User: The target is the copper chaperone of cytochrome c oxidase: MGSNTSKAVVETAAIPTTGAGGEKPKCKACCACPETKRVRDACIVENGEENCTALIEAHKKCMREAGFQI

The starting binder is this nanobody: EVQLVESGGGLVQPGGSLRLSCTASGMIYDVIAMGWYRQAPGNQRELAATILSSGTTVYADSVKGRFTISRDKNTVYLQMNSLKPEDTAVYYCHLIQAVSVPRVEVYWGQGTQVTVSS

Computed backbone of the complex, before any changes:
Amino acid sequence: MGSNTSKAVVETAAIPTTGAGGEKPKCKACCACPETKRVRDACIVENGEENCTALIEAHKKCMREAGFQI
Amino acid sequence: EVQLVESGGGLVQPGGSLRLSCTASGMIYDVIAMGWYRQAPGNQRELAATILSSGTTVYADSVKGRFTISRDKNTVYLQMNSLKPEDTAVYYCHLIQAVSVPRVEVYWGQGTQVTVSS
């Protein structure tokens, strides 16, 4: 095997930060916990939801800590 | 281009330990996660452990308490203790770079075989 690393580009459901005009957006569920959300979504796209249970739960935990009911 | 160099796999008896290492280079965007996925023969690839840029660690239930992930700069380690035959798999180093919103780049190493067998 060579030294090649394989790459995939994944479009995740990360925060749609279109407000470059600088208003601080209120934190909605779709933009909360972007770190765990992006990692979860990347796993689901690459491996299927059934293989990403730990990341799904990690995102839910982050959301609950941020005050969302999920 | 991001390069992932893995090491540390091998054959071990049940109850044994291994430590996997993966060193990343060539990143030009923020790295949001590094970790390990594994794929047993005939199965789909699943998360084993990942560490997020915040320091948050996430483990599959099947490895909690036995595996410990840690990161030092651009090297991620997976300490695997109390290994069981069901841990037999190819372990892939995994890195996610945040290119833009909503795009990430996901990188996979070549994989290193871990075999737990008597």

How does it sit?

Reply: All structures and outcomes here are computed, not measured. With each chain numbered sequentially, the binder's CDR3 and following framework pair backbones with the target's N-terminal strand: binder P102, V104, V106 and W108 meet target T12, V10, A8 and S6. CDR2 lies against the target's helices, with binder S53 and S54 hydrogen-bonding to target E35. Framework residues also reach target N47 and N51.

User: After S54→A, A98→T and Y107→R, does the nanobody bind more or less avidly?

Reply: Apparently neither; predicted binding is about unchanged, and the parent stays. Position 54 loses its hydrogen bonds to target E35, and 107 stops packing against target T5 and K7, while 98 still only grazes target R38. The contacts don't explain why those losses are tolerated.

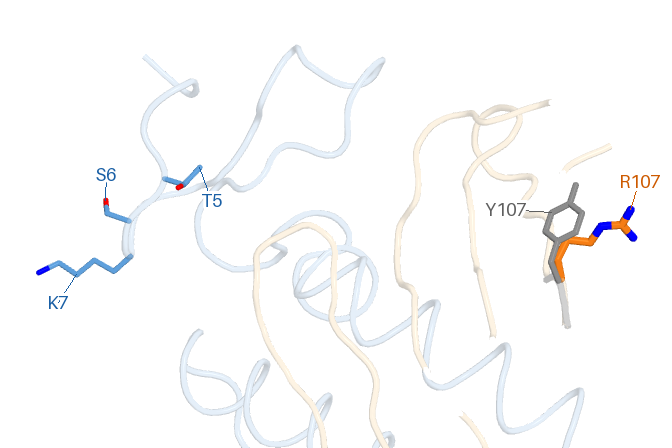
Y107→R beside target T5, S6 and K7, with the old side chain gray, the new one orange and target residues blue. Throughout, dashed lines are the polar contacts of just the one model drawn; the description keeps to bonds found in a majority of the models.

User: Is the V106→S variant predicted to be the better binder?

Reply: No, predicted worse. Valine pairs with target A8's backbone and packs against target V10. The serine variant has no reliable pose, so lost hydrophobic packing is only a possible cause.

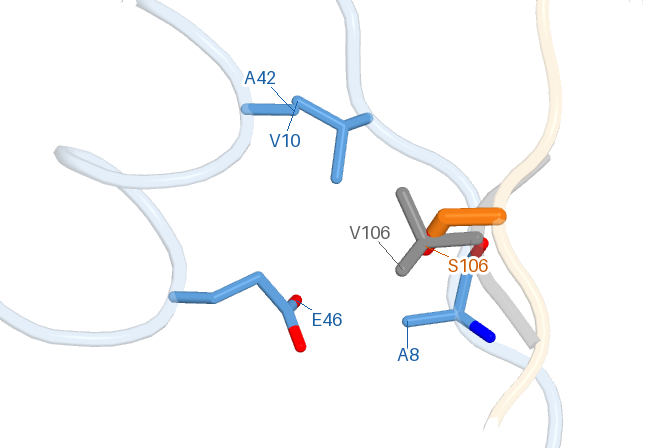
V106→S laid onto the parent's pose, near target A8, V10, A42 and E46.

User: Does binding get worse or better with I32→L, P102→T and V106→S?

Reply: Better, by prediction, and this becomes the parent. L32 packs against target R38, which isoleucine only brushes. T102 keeps the backbone bonds to target T12 and shifts its packing to target A14. S106 keeps its backbone pairing and trades packing on target V10 for a hydrogen bond to target E46. Since serine alone fares worse, its effect seems to depend on the accompanying edits.

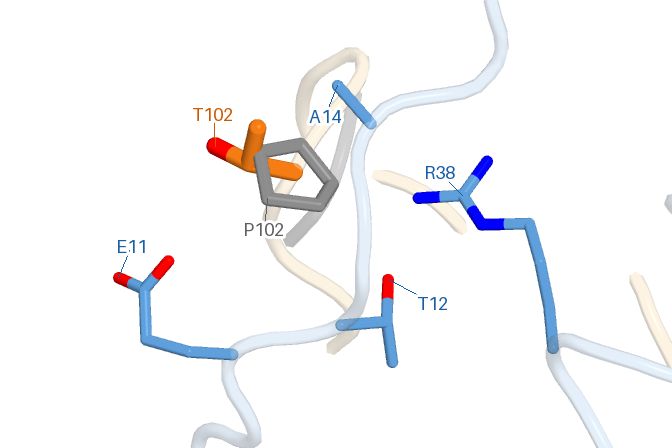
P102→T with target E11, T12, A14 and R38.

User: After Y59→N and E105→R, is binding more or less avid?

Reply: Far less avid, the prediction suggests, with no dependable pose. In the parent, Y59 hardly meets target A54, whereas E105 forms a salt bridge with target K7. Arginine could repel that lysine, though neither edit is tested alone.

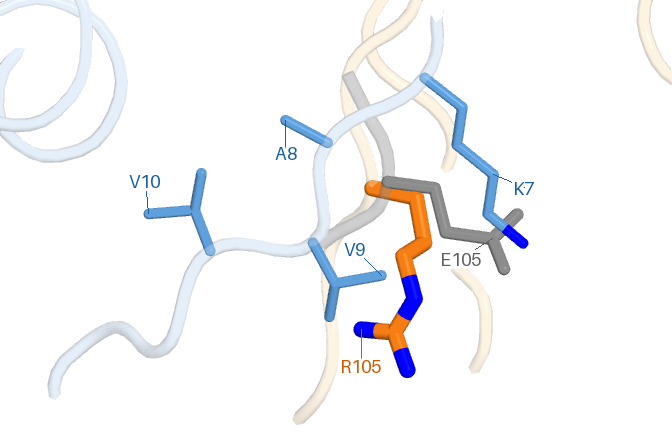
E105→R laid onto the parent's pose, along target K7 through V10.

User: Is S53→P predicted to make a better binder?

Reply: No, predicted comparable, so the parent stays. Proline lacks serine's hydroxyl and backbone NH, and rests against target E35 instead of hydrogen-bonding to it. New links from binder E1 to target K7 and binder T102 to target E11 may compensate.

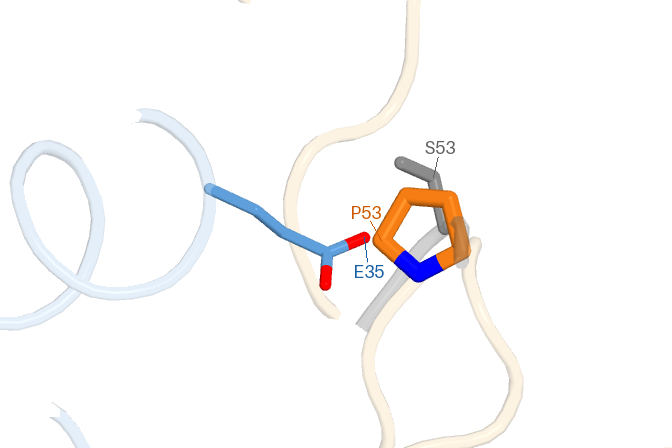
S53→P beside target E35.

User: Is binding worse or better with S100→G, V101→P and R103→L?

Reply: Most likely neither, as modelled, and the edits are dropped. G100 keeps the backbone bond to target R38; P101 loses its own, but L103 gains one. Leucine still packs against target E11 without arginine's salt bridge, suggesting that this charge pair is dispensable here.

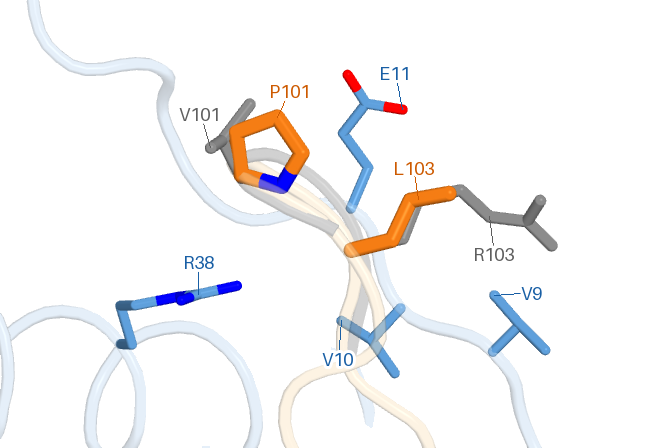
R103→L and V101→P with target V9, V10, E11 and R38.

User: After A33→Y, V101→Y and V104→F, does it bind more or less tightly?

Reply: Far less tightly, by prediction, and no trustworthy pose emerges. The parent's A33 packs against target V39, its V101 bonds through the backbone to target R38, and its V104 pairs with target V10. Three aromatic replacements may overcrowd this surface.

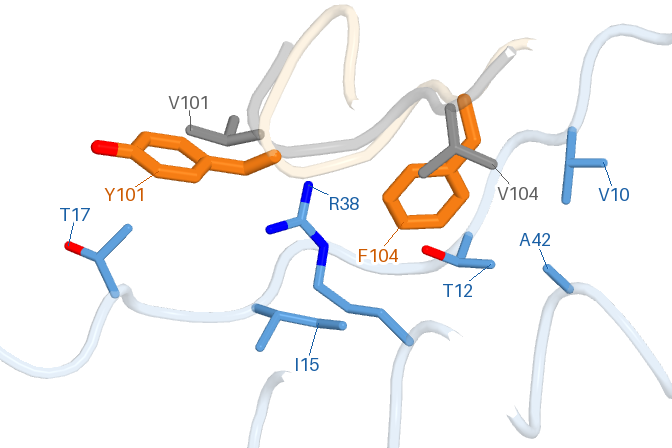
V104→F and V101→Y near target V10, T12, I15, R38 and A42.

User: Is the variant with S100→T and V101→S predicted to bind better?

Reply: Yes, predicted better, and it becomes the parent. T100 retains the backbone bond to target R38, while S101 gives up valine's and only skims target T12, A13, I15 and R38. These contacts don't account for the gain.

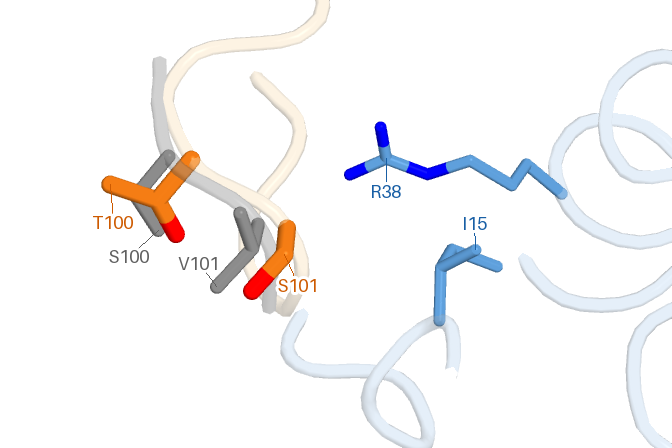
V101→S and S100→T with target I15 and R38.

User: Do A98→G, S101→T and S106→V make binding worse or better?

Reply: Worse, as computed. Positions 98 and 101 stay marginal to the interface. V106 preserves the pairing with target A8 but replaces the hydrogen bond to target E46 with packing. A hydroxyl may suit that carboxylate better in this parent, although glycine could also loosen the loop.

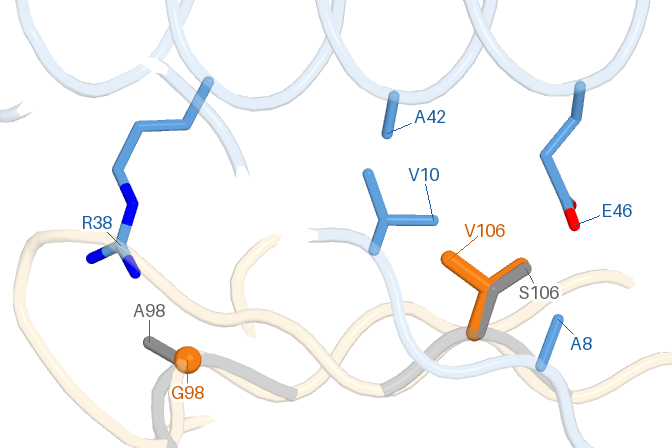
S106→V and A98→G near target A8, V10, R38 and E46.

User: After V58→Q and T102→S, is binding stronger or weaker?

Reply: Much weaker, the prediction says. Q58 keeps valine's packing against target L55 and A58 but loses target A54, and S102 loses one hydrogen bond to target T12. Polar glutamine may fit that hydrophobic patch poorly, but either edit could be responsible.

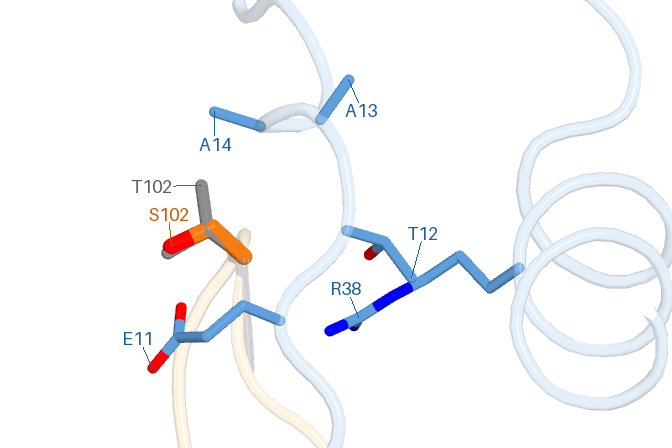
T102→S with target E11 through A14 and R38.

User: Is the V104→M variant predicted to be the better binder?

Reply: Yes, predicted better, and it is carried forward as the parent. Methionine keeps valine's backbone pairing and packing with target V10 and also reaches target R38 and A42. Its longer, flexible side chain probably fills space between the target's strand and helix.

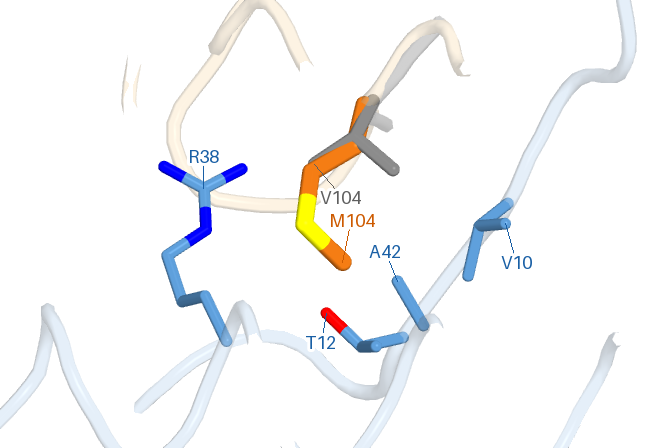
V104→M among target V10, T12, R38 and A42.

User: Does binding get worse or better with S54→A, I96→W and A98→P?

Reply: Worse, according to the prediction. Where isoleucine just brushes target A42, W96 packs against target V10, V39, A42 and E46. However, binder A54 lacks serine's side-chain bond to target E35, and framework contacts with target N47 disappear. P98 remains peripheral. The bulky ring may gain contacts by displacing others.

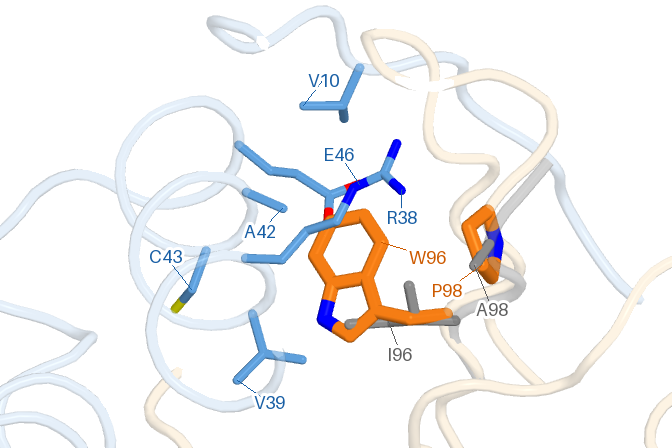
I96→W and A98→P near target V10, R38, V39, A42 and E46.

User: After S54→N and S106→D, does it bind more or less avidly?

Reply: Far less avidly, as modelled, with no convincing pose. The parent's S54 and S106 hydrogen-bond to target E35 and E46, respectively. Aspartate beside the latter glutamate would bring like charges together, a plausible cause, though asparagine may contribute.

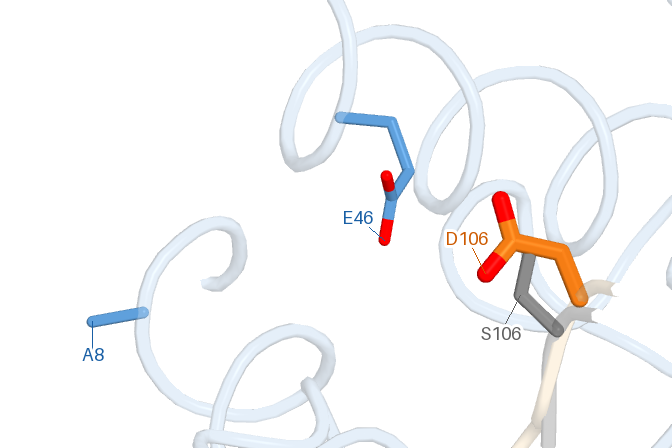
S106→D beside target A8 and E46.

User: Is L32→W predicted to improve the binder?

Reply: No, predicted worse. Tryptophan keeps leucine's contact with target R38 and adds target E35, but binder T100 loses its backbone bond to that arginine, and binder R103 its packing against target E11. The larger ring may disturb how CDR3 sits.

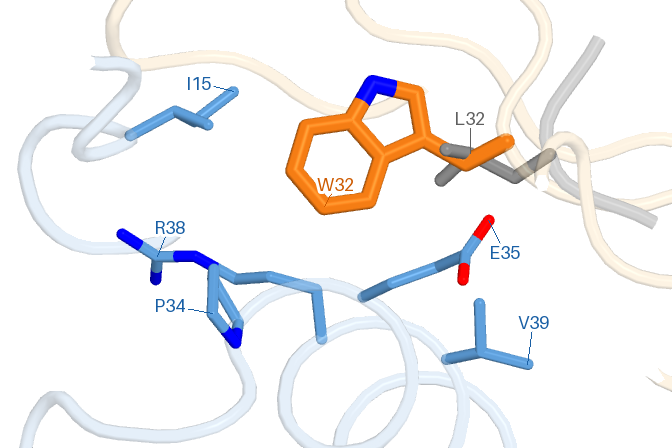
L32→W near target P34, E35, R38 and V39.

User: Is binding worse or better with M104→P?

Reply: Far worse, by prediction. Methionine's pairing and packing with target V10 vanish, as does contact with target A42, leaving a faint touch on target R38. Proline has no backbone NH to donate, so it probably disrupts the paired strand.

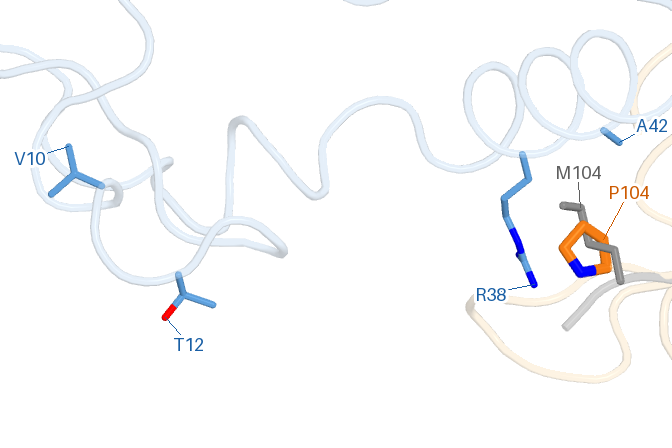
M104→P with target V10, T12, R38 and A42.

User: After T102→P, M104→F and S106→V, is binding more or less avid?

Reply: Much less avid, the computation suggests. F104 still packs against target R38 and A42, but the three positions lose their backbone pairing with target T12, V10 and A8. P102 and V106 both pair in the starting design, which casts suspicion on phenylalanine without isolating it.

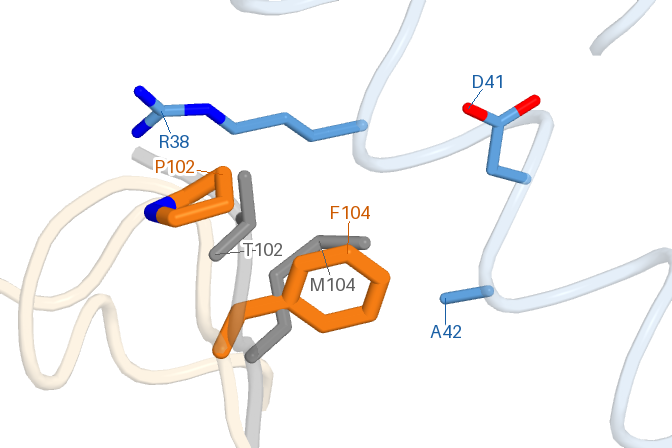
M104→F and T102→P, with the parent laid onto the new pose, near target R38, D41 and A42.

User: Which design comes out best overall?

Reply: The one carrying I32→L, S100→T, V101→S, P102→T, V104→M and V106→S, which has a confidently modelled interface and is predicted to bind far better than the start: EVQLVESGGGLVQPGGSLRLSCTASGMIYDVLAMGWYRQAPGNQRELAATILSSGTTVYADSVKGRFTISRDKNTVYLQMNSLKPEDTAVYYCHLIQAVTSTRMESYWGQGTQVTVSS

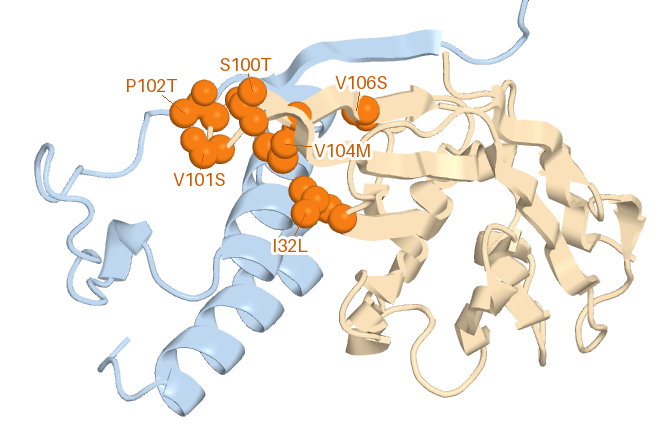
The final complex, with the target pale blue, the binder pale orange and side chains that differ from the start as orange spheres.

User: What does this target want from a binder?

Reply: The predictions favor an unbroken strand, with binder positions 102, 104, 106 and 108 pairing with target T12, V10, A8 and S6. The clearest side-chain preference is at 104, where flexible, hydrophobic methionine contacts both strand and helix. Binder L32, T102 and S106 are favored as a set, as are T100 and S101.

The favored design also keeps acidic E105 opposite target K7, small A33 against target V39, hydrophobic V58 on the patch around target L55, and serines beside target E35, though the individual need for each is unproven. Binder 53 tolerates proline, and 103 tolerates leucine in combination.

The predictions argue against proline at binder 104 and tryptophan at 32. Less certainly, because they come with other edits, they disfavor phenylalanine at 104, added bulk at 33 or 96, glutamine at 58, and like charges facing target K7 or E46.